Mutating a Helical Minibinder Against the Tir Chaperone CesT

The starting design was a 77-residue minibinder of three helices, set against the Tir chaperone protein (CesT) from Burkholderiales. All structures and outcomes described here were computed, and none was measured in an experiment.

Target sequence: MTQQETLDDFRQKFQDLIRSFCALCDIPDEAEGILKGGPLAVNEVAFSLSHNVDISPQALLVYCDFGPVAEGREAEAYRALLEANMVLYSANGPMYTVSPLTSRVVFANNYPLAVLDARTLRNALAQLAGMARDWSKSQFLQDPPLRAKAASGGNLIQRQFGNPSLDNDPQGGSR

Starting binder sequence: SDEEKEEEITEALEELSEELEEAESQEELMEIAMEIIRVLRAGRKRPEKFRKELEPIEMSLLTAYANAQSRLWAAMQ

Folding the sequences together gives this model.
């Protein structure tokens, strides 16, 4: 398969994925707009989905609007986002960004087109929407409550520093 | 106490390192990453001596996250 045929295969996978996603979500008429970079809302959070062979021919690019940073605390909020990006840095990892046009926080992620189907995409967007809503509540500007070392500490997904129920919570503000 | 908070931070980072090794999905990995971010921010509030002690732990966690991301991507291929 030539390099051009391989690129066309990924372009087709992107088109098929978006059409299948829109059909799964009962919005088939929206597919052509979304394919051209038009907006998509999932759980009231805005997304832009794209494919750009110059960036990564194998990937679906997902941009999730997280919203504006708290007015009057921009320097602190942007620093926290840069700190978070250090944790997220990897070859195929996501990142926090800020739109130069709107100043809104945009979380950029990517997913491999070769294996992504409509149901997996829907679940991924729902997870990102939940992250956006959670982020908008604190914007990394509050210390999390220190978590109790409860029996449920074995739940790999639910670990937090600071369980609101008891143990631990130094209340240091960011500034 | 300050010593109790610092011990809790260290224990949490060790637990999160173990969770990275066992993560089975991109969804789990993202949730673990969010916890790591939160715990490291709690450590930033601690005295300089403790923050210096955390630096190698932080670098180990960043490496472990990148390795887990790579592993899960390879498993999807």
């Amino acid at each position: 398969m030539t390099q051009q045929e391989t690129l066309d295969d990924f372009r087709q996978k992107f088109q098929d994925l978006i059409r299948s996603f829109c059909a799964l979500c009962d919005i088939p008429d929206e597919a052509e707009g979304i394919l051209k970079g038009g907006p998509l809302a999932v759980n009231e959070v805005a997304f832009s989905l794209s494919h750009n062979v110059d960036i990564s021919p194998q990937a679906l690019l997902v941009y999730c609007d997280f919203g504006p940073v708290a007015e009057g605390r921009e320097a602190e909020a942007y620093r926290a986002l840069l700190e978070a990006n250090m944790v997220l840095y990897s070859a195929n990892g996501p990142m926090y960004t800020v739109s130069p046009l709107t100043s809104r926080v945009v979380f950029a992620n990517n997913y491999p087109l070769a294996v992504l189907d409509a149901r997996t995409l829907r679940n991924a967007l729902a997870q990102l929407a939940g992250m956006a809503r959670d982020w908008s509540k604190s914007q990394f500007l509050q210390d999390p409550p220190l978590r109790a070392k409860a029996a449920s500490g074995g739940n790999l997904i639910q670990r937090q520093f600071g369980n609101p129920s008891l143990d631990n919570d130094p209340q240091g503000g960011s500034r | 106490s300050d010593e109790e908070k610092e011990e809790e931070i260290t224990e949490a980072l060790e637990e999160l390192s173990e969770e990275l090794e066992e993560a089975e999905s991109q969804e789990e990995l993202m949730e673990i990453a969010m916890e790591i971010i939160r715990v490291l921010r709690a450590g930033r509030k601690r005295p300089e001596k403790f923050r210096k002690e955390l630096e190698p732990i932080e670098m180990s966690l960043l490496t472990a996250y990148a390795n887990a991301q790579s592993r899960l991507w390879a498993a999807m291929q």

The binder's second helix laid Met30, Met34, Ile36 and Ile37 on a largely nonpolar target surface that included Ala84, Val87, Leu88, Pro94, Phe107, Met131 and Phe140. Further along, its Arg41 and Arg44 formed salt bridges with target Glu83. The third helix ran from Leu62, beside target Met86 and Val87, to Trp73 and Met76, beside target Pro112. The first helix contributed a salt bridge from Glu8 to target Lys149. Each mutant was built from, and compared with, the best design up to that point, called the reference.

1. The A42I mutant scored above the starting design and became the reference. Ala42, in the binder's second helix, had made no lasting contact, whereas isoleucine packed against Leu146 in a target loop, and the binder shifted its position. The larger hydrocarbon side chain probably covered a nonpolar surface that a methyl group could not reach.

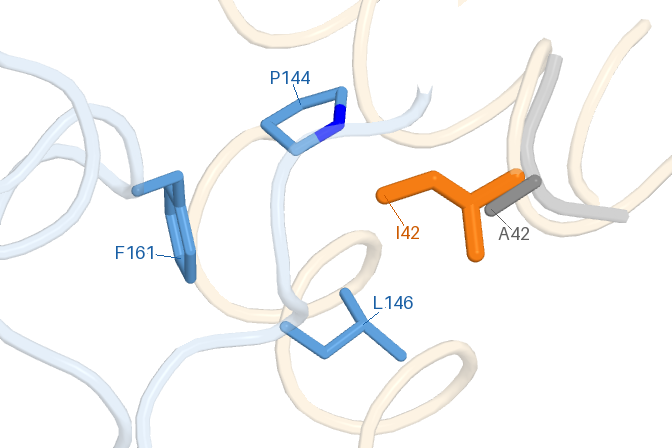
The A42I site with target Pro144, Leu146 and Phe161, showing the old side chain in gray, the new one in orange and target residues in blue. Each close-up shows one of several predicted models, with close polar atoms joined by dashes; only those that persist from model to model count as bonds in the text.

2. A12Q was predicted to strengthen binding and was carried forward. In the first helix, Ala12 had only grazed target Arg147; glutamine hydrogen-bonded to that residue's backbone and packed on target Leu156. The binder moved again, bringing its Leu16, Glu19 and Arg38 against target Leu156, Ile157 and Arg147, respectively, and taking its Arg44 away from the like charge of target Arg79. A long amide side chain suits an exposed backbone, although the repositioning may also have contributed.

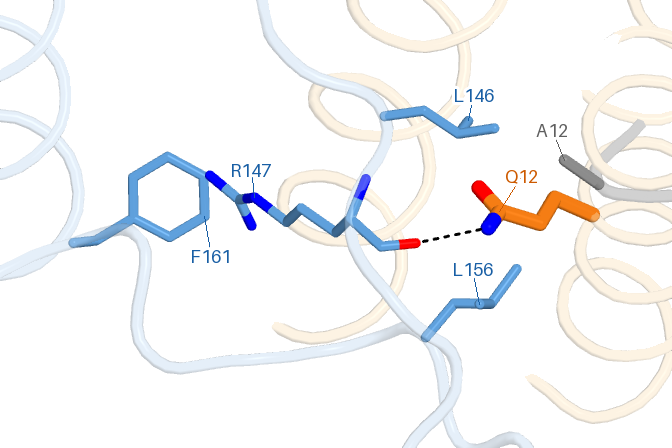
A12Q beside target Leu146, Arg147, Leu156 and Phe161.

3. The I37S mutant came out far behind in the prediction and was dropped. Ile37, in the second helix, had nestled among target Ala84, Val87, Leu88 and Phe140. With serine, the binder could not be placed reliably at all. A small hydroxyl-bearing side chain presumably left this hydrophobic patch uncovered.

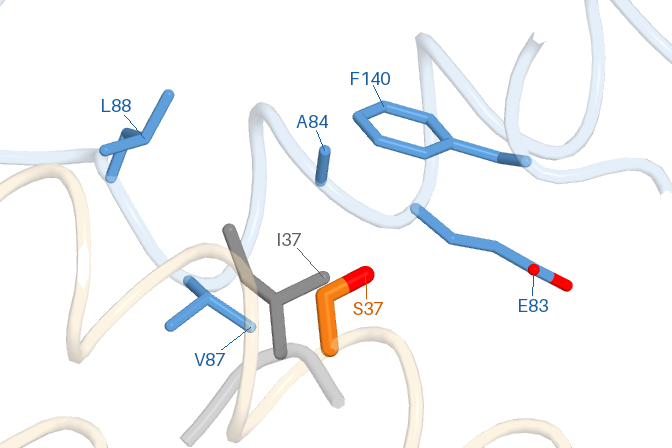
I37S with target Glu83, Ala84, Val87, Leu88 and Phe140.

4. M34I scored far below the reference and was discarded. Met34, one turn earlier on the same helix, had lain against target Leu88 and Met131, and the mutant gave no dependable arrangement of the complex. Both side chains are nonpolar, so shape was the likelier cause: methionine is long and flexible, while isoleucine is shorter and branches next to the backbone.

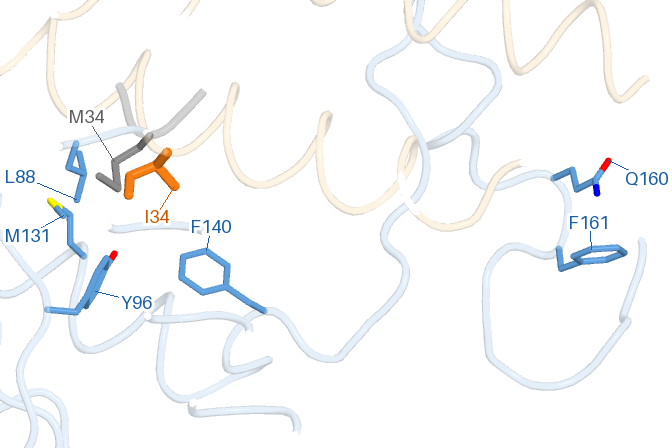
M34I among target Leu88, Tyr96, Met131 and Phe140.

5. The M30F mutant was predicted to bind far more weakly and was not kept. Met30, in the second helix, had touched target Pro94, Phe107, Gln127 and Met131. Phenylalanine retained Phe107 and Met131 but exchanged the others for Leu88, and the binder was displaced. Its Glu27 lost a backbone hydrogen bond to target Gln127, its Gln12 and Leu16 left target Leu156, and its Arg44 again approached target Arg79. The rigid ring apparently could not fit without disturbing the wider interface.

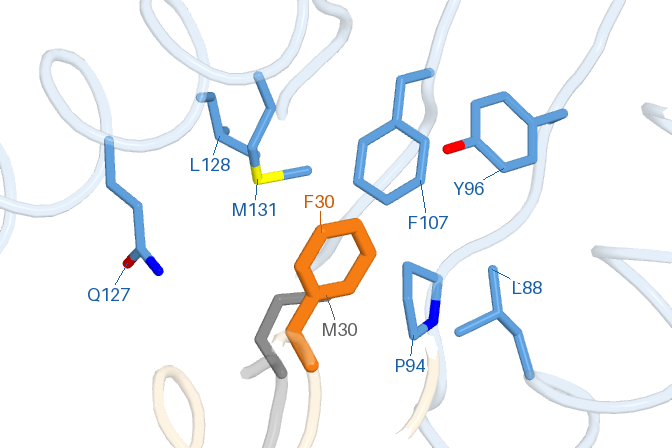
M30F near target Leu88, Pro94, Phe107, Gln127 and Met131.

6. E31R scored about level with the reference, which was retained. Glu31, in the second helix, had brushed target Gln127, Ile157, Gln160 and Phe161; arginine brushed only Gln127. Binder Glu35 gained contact with target Arg147, while the first helix lost its packing on target Leu156 and Ile157. Tolerance of a charge reversal suggested that this position was peripheral.

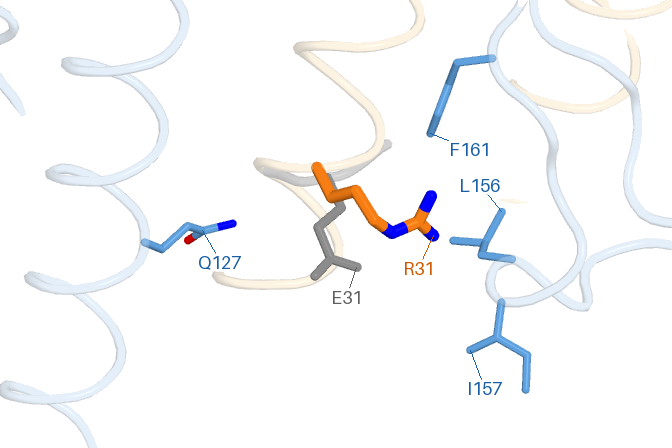
E31R with target Gln127, Leu156, Ile157 and Phe161.

7. D2S left the prediction essentially unchanged and was not adopted. At the very start of the binder's first helix, neither aspartate nor serine made sustained contact with the target, so the lost negative charge had no evident partner to affect.

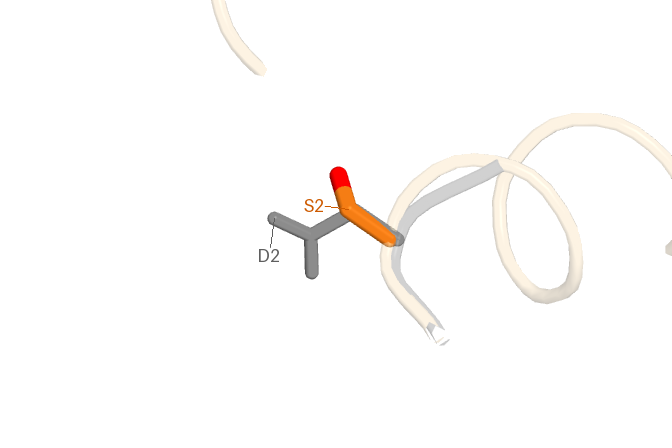
D2S, with no target residue near enough to be drawn.

8. The Q69W mutant came out behind in the prediction and was set aside. Gln69, in the third helix, had packed on target loop residues Ser90, Asn92 and Gly93 and hydrogen-bonded to the backbone of Asn92. Tryptophan preserved all this and also reached target Pro94, but binder Met30 lost Pro94 and Gln127 while picking up Leu128. Further off, binder Leu16 left target Leu156, and binder Gln12 and Glu35 met target Leu146 and Arg147. The bulky indole may have gained its extra contact at the expense of Met30.

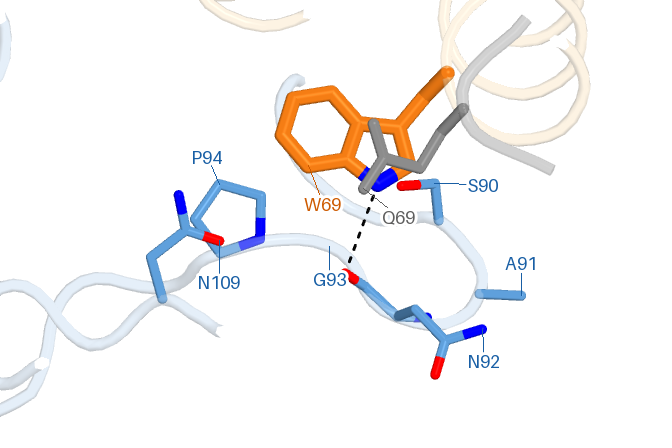
Q69W along target Ser90, Ala91, Asn92, Gly93 and Pro94.

9. M30Q was predicted to weaken binding greatly and was rejected. Where binder Met30 had sat against target Pro94, Phe107, Gln127 and Met131, glutamine yielded no trustworthy model of the complex. Glutamine has similar length and flexibility, but its amide is costly to bury without hydrogen-bond partners. Taken with M30F, this suggested that the site needed both a pliable shape and nonpolar character.

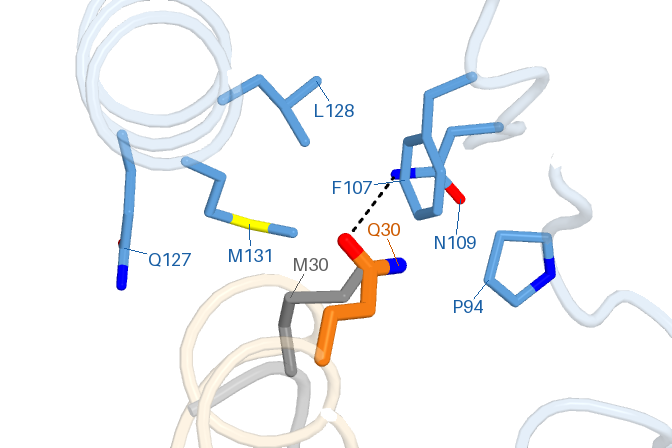
M30Q facing target Pro94, Phe107, Gln127 and Met131.

10. The Q69H mutant was predicted to bind more tightly and became the reference. Histidine kept glutamine's packing on target Ser90, Asn92 and Gly93, but replaced the hydrogen bond to the Asn92 backbone with bonds to Ser90 and the Ala91 backbone. The compact imidazole, able to donate and accept hydrogen bonds, probably matched this polar loop better than glutamine or tryptophan. The gain came even though binder Gln12 and Leu16 lost contact with target Leu156.

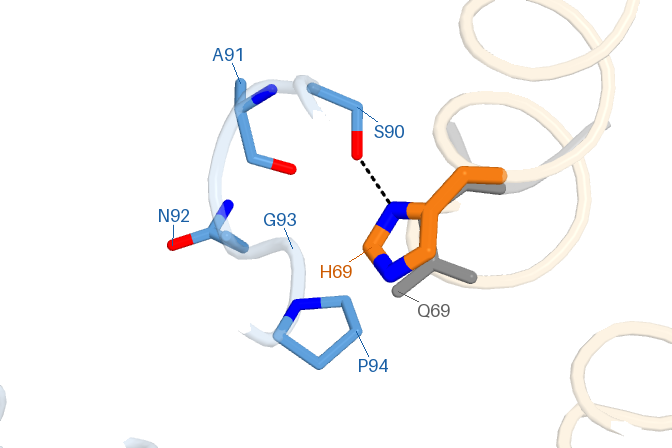
Q69H against target Ser90, Ala91, Asn92 and Gly93.

11. M30F, now made in the reference carrying His69, scored far below it and was dropped. Of methionine's target partners, Pro94, Phe107, Gln127 and Met131, the ring held only Met131. The binder shifted, so that its Met34 traded target Met131 for Phe140 and its Ile37 lost target Leu88 and Phe140. In both backgrounds, then, a ring here appeared to push neighbouring residues out of place.

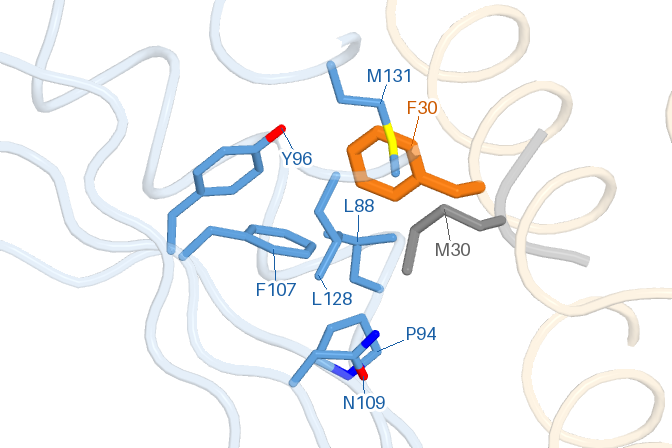
M30F with target Leu88, Pro94, Phe107 and Met131.

12. I37S, also repeated with His69 present, fell far behind in the prediction and was discarded. Removing the isoleucine that had packed on target Ala84, Val87, Leu88 and Phe140 once more left the binder without a credible placement. The new hydrogen bonds from the third helix evidently could not compensate for the missing hydrophobic contact.

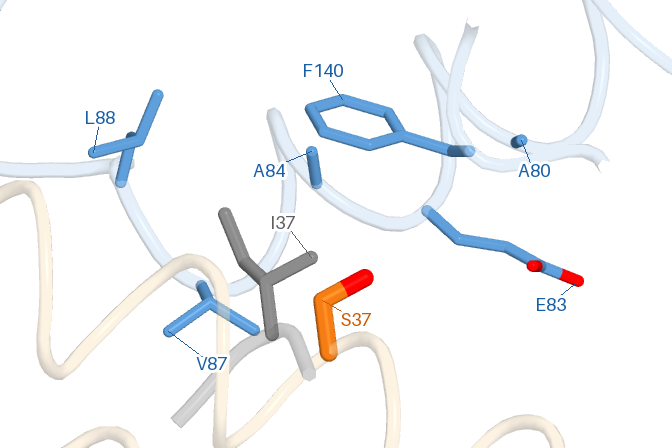
I37S beside target Ala80, Ala84, Val87, Leu88 and Phe140.

13. I42L scored below the reference, so isoleucine stayed. Both isomers packed on target Pro144 and Leu146. With leucine, binder Arg41 gained a salt bridge to target Glu83, but binder Ile9 lost its contact with Leu146. The contacts explained the result only in part; isoleucine's branching may have let Ile9 and Ile42 cover Leu146 together.

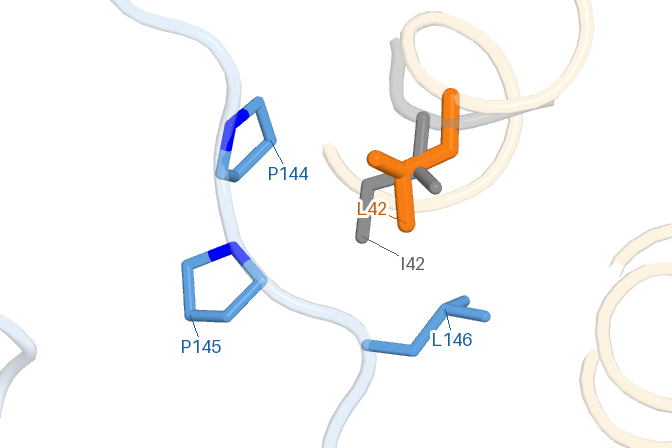
I42L next to target Pro144, Pro145 and Leu146.

14. The W73M mutant was predicted to bind much more weakly and was not kept. Trp73, in the third helix, had spread across target Asn92, Asn110, Tyr111 and Pro112, whereas methionine reached only Pro112. Binder His69 also lost its packing on target Asn92 and Gly93. The broad, flat indole probably both covered this surface and steadied the histidine one turn away, which a thin chain could not do.

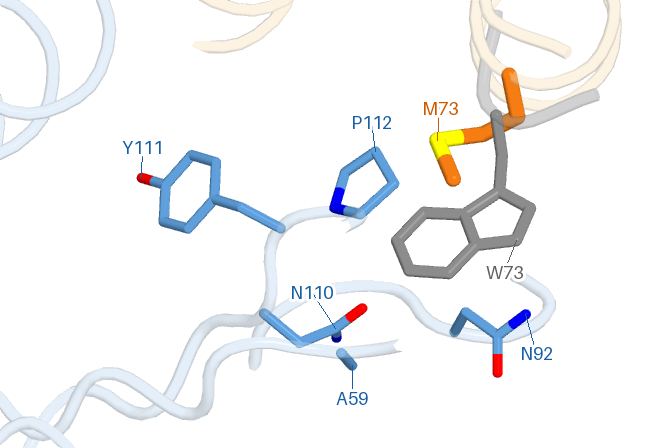
W73M with target Asn92, Asn110, Tyr111 and Pro112.

15. E11Q made no appreciable difference to the prediction, and the reference stood. Glu11, in the first helix, had formed a salt bridge with target Lys149, which neutral glutamine scarcely touched. The ion pair seemed to contribute little, as is common when charges are exposed to water.

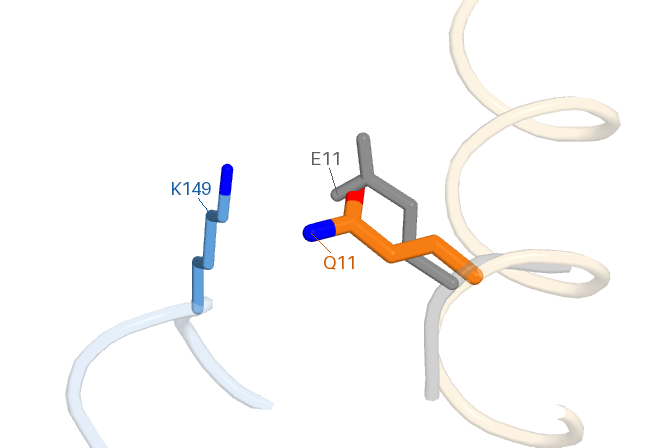
E11Q and target Lys149.

16. The R44K mutant came out ahead in the prediction and became the reference. Lysine kept the salt bridge that binder Arg44 had made with target Glu83, and it also lay near the positive charge of target Arg79, which would ordinarily be unfavorable. The contacts therefore did not account for the gain.

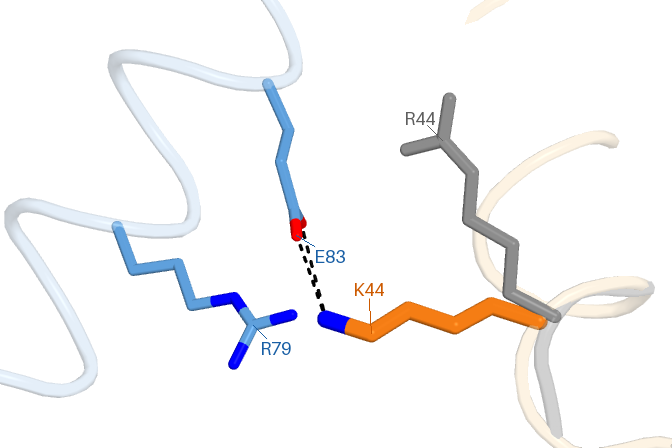
R44K near target Arg79 and Glu83.

17. K45R scored about the same as the reference and was not adopted. Binder Lys45 had formed a salt bridge with Asp143 in a target loop; arginine kept the bridge and added some packing on the same residue. Either positive side chain appeared to serve.

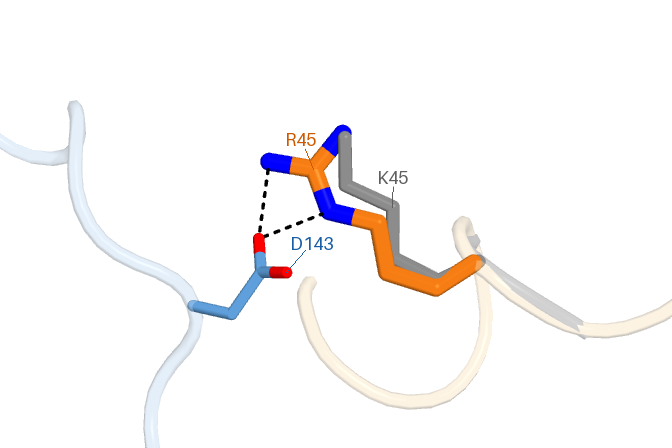
K45R and target Asp143.

The best design overall was the one reached in mutant 16, combining A12Q, A42I, R44K and Q69H. It scored far above the starting design, and its interface was predicted with confidence.

Final binder sequence: SDEEKEEEITEQLEELSEELEEAESQEELMEIAMEIIRVLRIGKKRPEKFRKELEPIEMSLLTAYANAHSRLWAAMQ

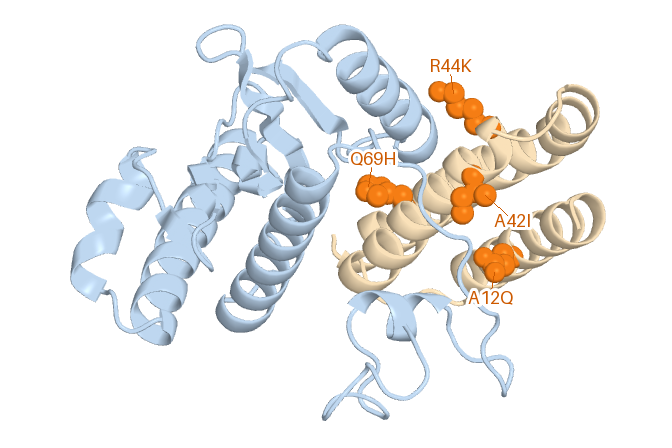
The final complex, with the target in pale blue, the binder in pale orange and the side chains that differ from the start as orange spheres.

For this target, the predictions favored an interface built on closely fitted nonpolar side chains. On the binder's second helix, these were flexible methionines at position 30, against target Pro94, Phe107 and Met131, and position 34, against target Leu88 and Met131, with isoleucine at 37 covering target Ala84, Val87, Leu88 and Phe140. On the third helix, position 73 needed the breadth of tryptophan over target Asn92 and Asn110 to Pro112.

Around that core, the predictions favored side chains matched to the target's loops: isoleucine rather than alanine or leucine at binder position 42 for Pro144 and Leu146, glutamine at 12 for the Arg147 backbone, and histidine at 69 for Ser90 and the Ala91 backbone. Lysine was preferred at 44, opposite target Glu83, for reasons that remained unclear. Binder positions 2, 11, 31 and 45 tolerated the substitutions tried but gained nothing from them. The changes to avoid, by these predictions, were a polar side chain at 30 or 37, a rigid ring at 30, branching next to the backbone at 34, excess bulk at 69 and loss of the aromatic ring at 73.